Designing a nanobody against a cyanobacterial FecR domain-containing protein

Target, a FecR domain-containing protein from Cyanobacteriota: MLRHSLSTSVILLWAAGSALVVSPANAQTPLTKAVISALRNQVRLLPNRQAARPAKLADVMSPGDGLSTARSSLAELRFNDGTLARMGEHAVFRFVPQTRNFRLANGTVLLLIPPGQGRTQIKTPNVTAGIRGSALFVRYDTATNTSIVGSLTDSGIEVMNVSGSQRQVLKAGQMVITVDDQIQGLYNFDLEAFYETSALVEGLELDNSQEQGPDAAIARCAKRP

Starting nanobody, numbered sequentially along the chain: QVQLVETGGGLVQAGGSLRLSCAASGNISRIYVMGWFRQAPGKQRELVAAINSRGLIDYADSVKGRFTISRDNTKGSVYLQMNSLKPEDTAVYYCAAYLQNGSGPLEEYWGRGTQVTVSS

The predicted pose of the binder on its target:
Amino acid sequence: MLRHSLSTSVILLWAAGSALVVSPANAQTPLTKAVISALRNQVRLLPNRQAARPAKLADVMSPGDGLSTARSSLAELRFNDGTLARMGEHAVFRFVPQTRNFRLANGTVLLLIPPGQGRTQIKTPNVTAGIRGSALFVRYDTATNTSIVGSLTDSGIEVMNVSGSQRQVLKAGQMVITVDDQIQGLYNFDLEAFYETSALVEGLELDNSQEQGPDAAIARCAKRP
Amino acid sequence: QVQLVETGGGLVQAGGSLRLSCAASGNISRIYVMGWFRQAPGKQRELVAAINSRGLIDYADSVKGRFTISRDNTKGSVYLQMNSLKPEDTAVYYCAAYLQNGSGPLEEYWGRGTQVTVSS
């Protein structure tokens, strides 16, 4: 074989067999690790199938690991794909192996997800939020079986109850409250007040407006049309 | 690309002090965490101290009160002042940097390491 003489005959035979284009229409970037980039007060790393331990700055989380926060606590995670997550107090948060799926078992998380990474989901015990390159917050309260999902961006976040009987698409500055399996309603919230007063956005470094980092998504939301 | 170079290692008697320096060069403006790790023979690499871009500092329990990390933001340098050194501090010390440029993927960089030997 000469490398160029092989190409014409063999390629024609294999073009039908190679299915050349096995590119899925919506390729995804899996979540493979997270680095703890900030923490305050009591934060514990919950290694998959191992005992919990105090979390430290620069700890690396693998898929299936979780993180928990106690009273008056905060944690920040930066994922391999550029996603930023910030957890408030009393939170329990995990990411699922080989997926772009997050689980929030209690507490509040802010998520800043870059576009172009594929469909992302966050699940609480009673809702699923579907996301494509968005900024949002999610809260779950175990005592009341209540989820709150609020959108910071106009990105088509879709919230669905567990039964699949109800769904709601969110615009920037809208949130949905779900109690048990029932979406209670669609509500507005003040984006500017959220950015000025929420502990979850406190101390975030906003990138230059020309950059599209996680902090830039928040900055663009703060500047209303 | 970021390059990290550690200096300041050496041989010291127990109770002594050393100061490690890590010089960072290249695209350093997007580093969000820098830190020192160490690895003794036959052991896993462990965190010693870390500092983030907002000045939050964290230490391994075994070095709290003896080691101090600091950062020169203008030069991208990170330092580790090691006081009251013990033989169990003997290890290769590595500087690491974690960065993210915009919404791009995370990047991590490591230096080659510098040997610290504490004699009894």

All structures and outcomes here are computed predictions, untested by experiment.

1. Q: Is the predicted effect of I57T with D58S on affinity enhancing, neutral or detrimental? A: Enhancing. In the binder's CDR2, Ser58 keeps what Asp58 had: packing against target Lys56 and Leu57, and a hydrogen bond to that leucine's backbone. Binder position 57 makes no lasting contact either way. Binder Leu47 gains target Ala58, while binder Arg54 loses a hydrogen bond to target Gly203. A neutral serine may be easier to bury than aspartate, but neither replacement is tested alone. Both carry forward.

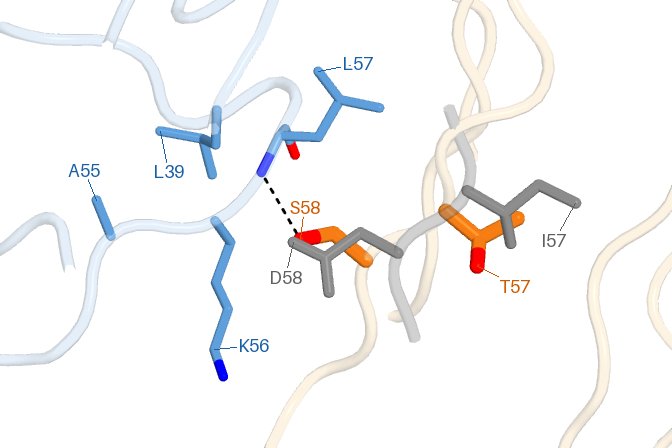
I57T and D58S near target Lys56 and Leu57, with old side chains gray, new ones orange and target residues blue. Throughout, dashed lines are the polar contacts of just the one model drawn; only those that persist from model to model count as bonds in the text.

2. Q: Is binding predicted to be preserved with A50N? A: No, it is greatly reduced, and no reliable complex emerges. Ala50 in CDR2 rests against target Leu57, a hydrophobic spot that probably cannot accommodate a larger, polar amide.

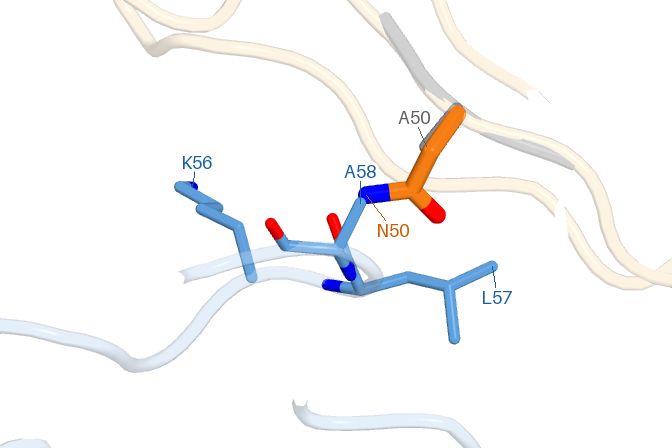
A50N laid onto the earlier pose, beside target Lys56, Leu57 and Ala58.

3. Q: Is G104L favourable or unfavourable for predicted binding? A: Strongly unfavourable, with no convincing placement of the binder. Gly104 in CDR3 only grazes target Asp81 and Gly82, so the loop may depend on a backbone shape that glycine adopts easily and leucine does not.

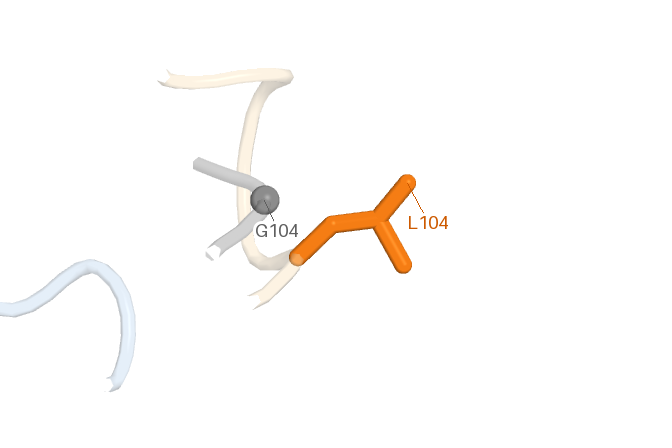
G104L, with no target residue close enough to draw.

4. Q: Does S58Y weaken the modelled interaction? A: Yes, greatly. Binder Tyr58 still touches target Lys56 but loses serine's packing and hydrogen bond with target Leu57. Lys56 also loses its hydrogen bond to the backbone of binder Tyr59 and its salt bridge with binder Asp61. The ring seems too bulky to let this stretch lie close to the target.

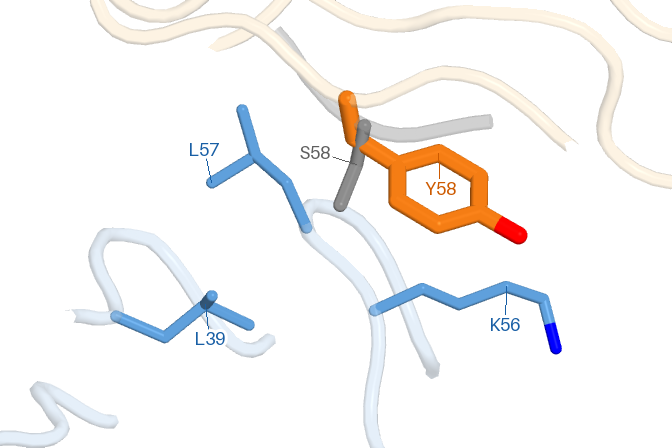
S58Y beside target Leu39, Lys56 and Leu57.

5. Q: Before ordering a candidate with Y32S and Q100E, should we expect binding to suffer? A: Yes, badly. Tyr32 in CDR1 lies against target Ser37 and Arg78, whereas serine only brushes Arg78. In CDR3, Glu100 forms a salt bridge with Arg78 in place of glutamine's hydrogen bonds to that arginine and the backbone of target Gly82. The binder shifts, and its Tyr59 loses the bond to target Lys56. The new charge pair apparently cannot offset these losses, though either replacement could be responsible.

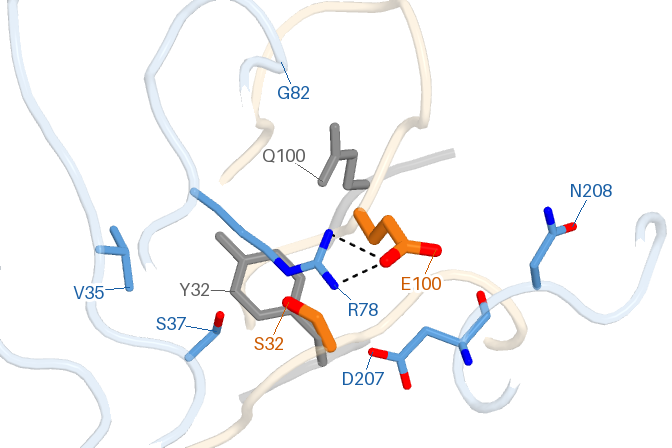
Y32S and Q100E near target Ser37, Arg78 and Gly82.

6. Q: On the predictions, would you keep N52D or drop it? A: Drop it; predicted binding falls sharply and the pose becomes uncertain. Asn52 in CDR2 hydrogen-bonds to the backbone of target Ser37 and touches target Leu57. Aspartate has a similar shape but lacks the amide's hydrogen-bond donor, and would likely bury an unpaired charge.

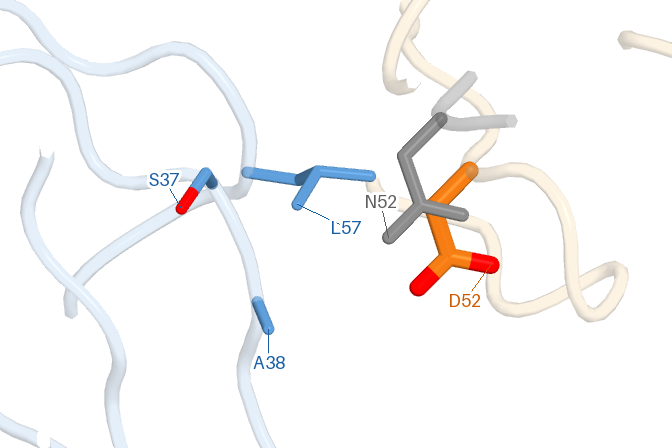
N52D beside target Ser37, Ala38 and Leu57.

7. Q: How would you classify the predicted effect of P105L on affinity? A: Enhancing. Pro105 in CDR3 only skims target Asn80, Asp81 and Gly82, while leucine settles against Asp81. The pose shifts: binder Tyr98 reaches target Val60, and binder Arg30 nears the like-charged target Arg78. Binder Tyr32 and Val33 leave target Ser37, and binder Leu47 leaves target Ala58. Added packing or a freer backbone may explain the gain. P105L joins I57T and D58S in the best design so far.

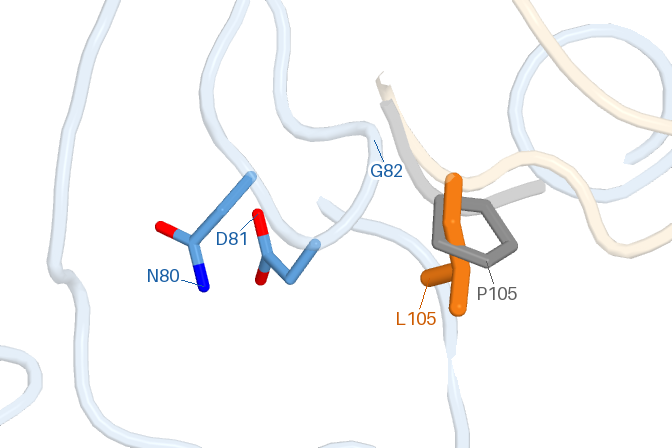
P105L beside target Asn80, Asp81 and Gly82.

8. Q: Does predicted binding hold up with Y98L and S103D? A: No, it is much reduced. In CDR3, Tyr98 spans target Val35 and Val60, but leucine reaches only Val35. Binder Ser103 has no stable partner, and aspartate there just grazes target Arg224. The binder moves, and its Ser58 loses the hydrogen bond to target Leu57. Losing the ring plausibly matters, although the two effects cannot be separated.

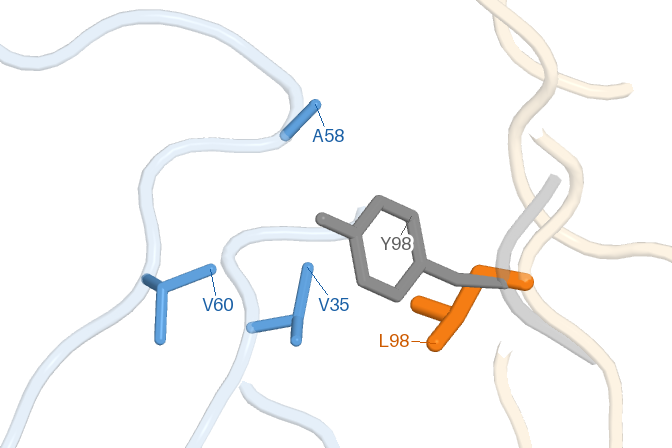
Y98L beside target Val35, Ala58 and Val60.

9. Q: Do the predictions favour or disfavour Y98D? A: They disfavour it. Binder Asp98 gains a salt bridge with target Lys33 and still touches target Val35, but loses target Val60 as the pose shifts. Together with the previous candidate, this suggests that the two valines suit a broad aromatic ring better than a shorter side chain, even one with a charge partner.

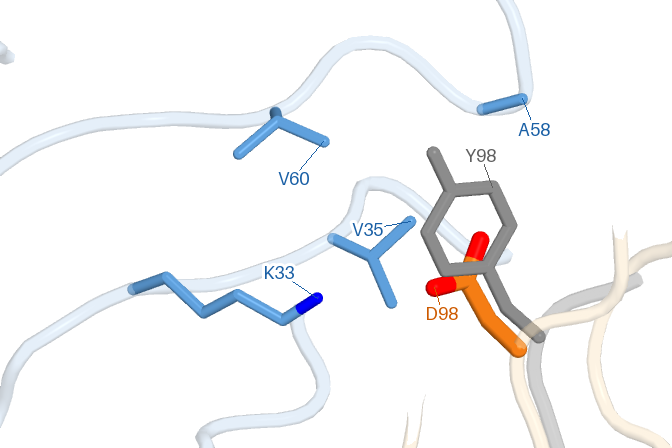
Y98D among target Lys33, Val35 and Val60.

10. Q: Do G102E and L106F together weaken the predicted interaction? A: Yes, substantially. In CDR3, position 102 has no persistent contact before or after. Binder Leu106 packs against target Val35, Phe79 and Asn80, with a backbone-to-backbone hydrogen bond to Asn80; phenylalanine keeps only the Asn80 packing. The ring may fit poorly here, but losing the glycine could also disturb the loop.

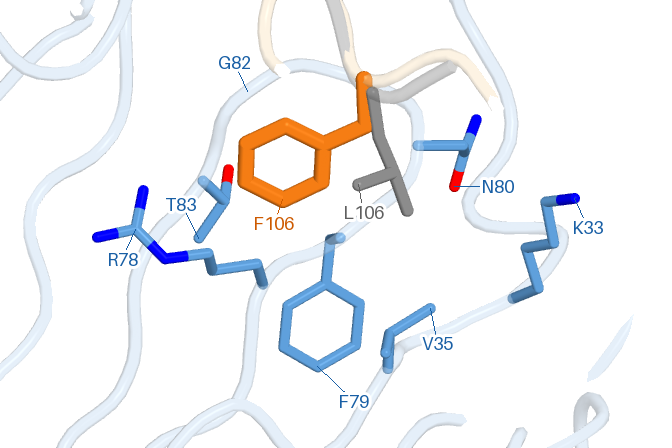
L106F near target Val35, Phe79 and Asn80.

11. Q: Before N52F goes on an order sheet, is it expected to hurt binding? A: Yes, severely, and no dependable pose is found. Phenylalanine cannot supply binder Asn52's side-chain hydrogen bond to target Ser37, and may crowd target Leu57. Given the aspartate result too, this site appears to need a compact, neutral hydrogen-bond donor.

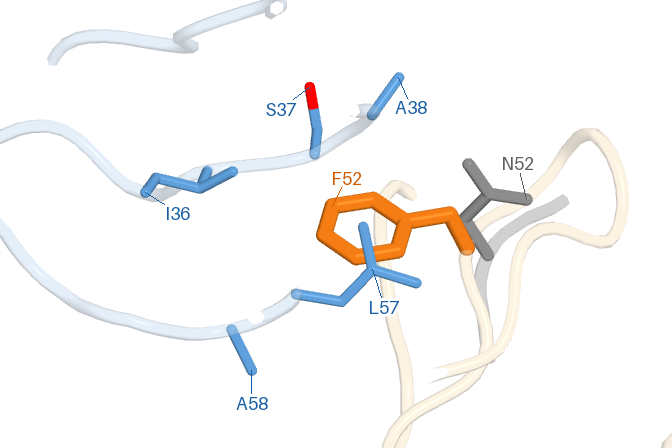
N52F laid onto the earlier pose, near target Ser37, Ala38 and Leu57.

12. Q: Would you keep or drop the candidate with L105V and L106A? A: Drop it; modelled binding suffers greatly. Binder Val105 loses leucine's packing on target Asp81 and only brushes target Asn80. Binder Ala106 retains its contact and backbone bond with Asn80 but no longer reaches target Val35 or Phe79, and the pose shifts. The backbone bond alone seems insufficient, though the loss cannot be assigned to either replacement.

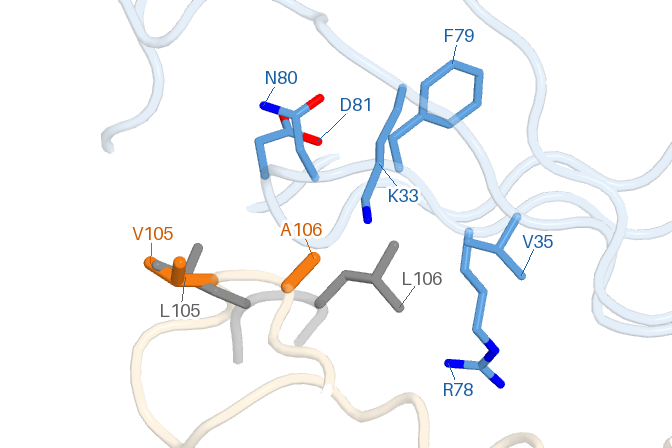
L105V and L106A near target Val35, Phe79, Asn80 and Asp81.

13. Q: Is N101I predicted to be enhancing, neutral or detrimental? A: Strongly detrimental. Neither side chain at this CDR3 position holds a contact with the target. Binder Tyr98 loses target Val60, while binder Tyr32 and Val33 regain target Ser37 and binder Gln100 bonds to target Gly82. These contacts do not explain so large a drop; asparagine may help shape the loop.

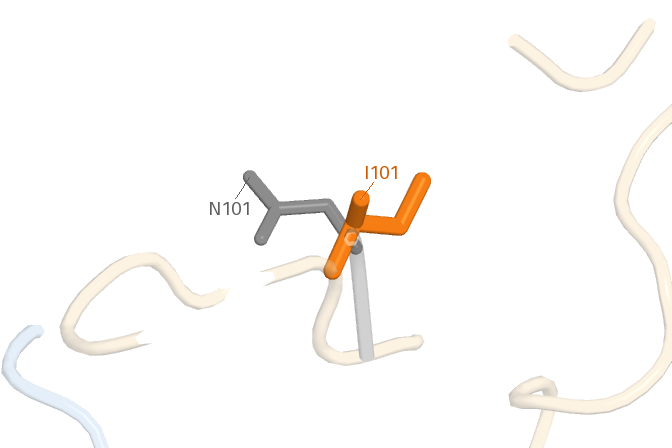
N101I, with the earlier binder laid onto the new pose and no target residue close enough to draw.

14. Q: Is binding preserved in the prediction for V33R with G102Y? A: No, it is far weaker, with no trustworthy binding geometry. Val33 in CDR1 sits against target Ala58, where a long, charged arginine may not fit. Binder Gly102 has no regular partner, but tyrosine could restrict CDR3. Either replacement might be the cause.

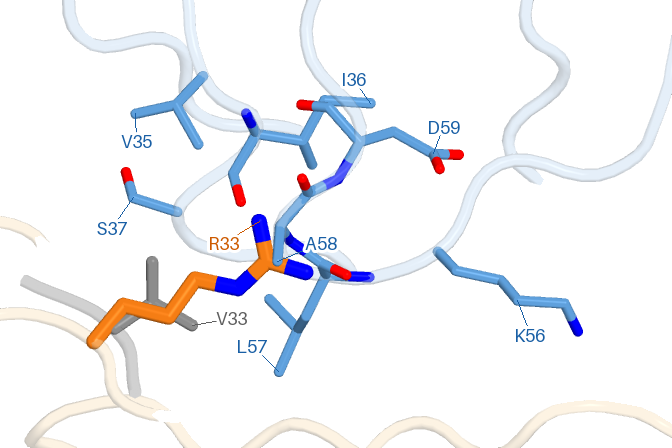
V33R laid onto the earlier pose, near target Ser37, Leu57 and Ala58.

15. Q: Is G104M favourable or unfavourable for computed binding? A: Very unfavourable, and the binder cannot be placed with confidence. Binder Gly104 has only glancing contact with target Asp81 and Gly82. Flexible, unbranched methionine fares like leucine, suggesting that the difficulty goes beyond side-chain branching.

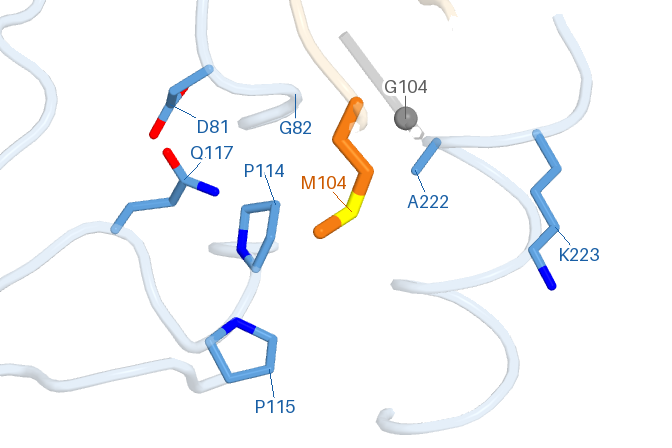
G104M near target Asp81, Gly82 and Pro114.

16. Q: Does G104D weaken the predicted interaction? A: Yes, greatly. Binder Asp104 loses even glycine's light contacts. Binder Leu105 gains target Gly82 and Ala222, and binder Leu106 gains target Lys33, but Leu106's backbone bond to target Asn80 disappears, as does the salt bridge from binder Asp61 to target Lys56. Charged and hydrophobic replacements both fare badly, so the loop probably needs glycine's small size or backbone freedom.

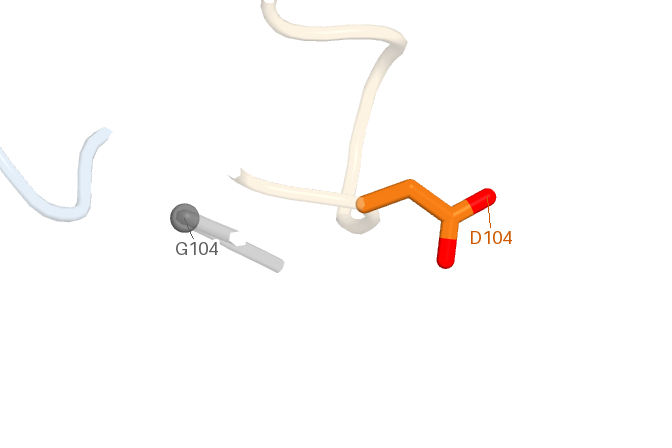
G104D, with the earlier binder laid onto the new pose and no target residue close enough to draw.

The best design overall is candidate 7, carrying I57T, D58S and P105L. It has a confidently modelled interface and is predicted to bind far better than the start.

Final sequence: QVQLVETGGGLVQAGGSLRLSCAASGNISRIYVMGWFRQAPGKQRELVAAINSRGLTSYADSVKGRFTISRDNTKGSVYLQMNSLKPEDTAVYYCAAYLQNGSGLLEEYWGRGTQVTVSS

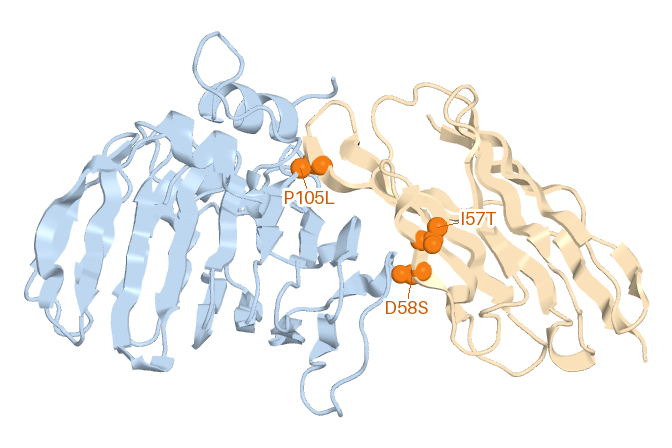
The final complex, with the target pale blue, the binder pale orange and side chains that differ from the start as orange spheres.

Around target Ser37, Lys56 and Leu57, the predictions favour compact CDR2 side chains: alanine at binder position 50, a neutral amide at 52 and a small polar residue at 58. Around target Val35, Val60 and the stretch from Phe79 to Asp81, they favour an aromatic ring at binder position 98 and leucines at 105 and 106, supported by Gly104 and Asn101. Binder Tyr32 and Val33 are worth retaining, though each is changed only alongside another replacement. Salt bridges from binder Asp61 to target Lys56 and binder Glu108 to target Lys33 complete the interface but are not tested directly.

The predictions argue against bulk in the close-fitting CDR2 sites, charge at binder position 52, trading packing for a new salt bridge, and assuming that a CDR3 residue with little target contact is free to change.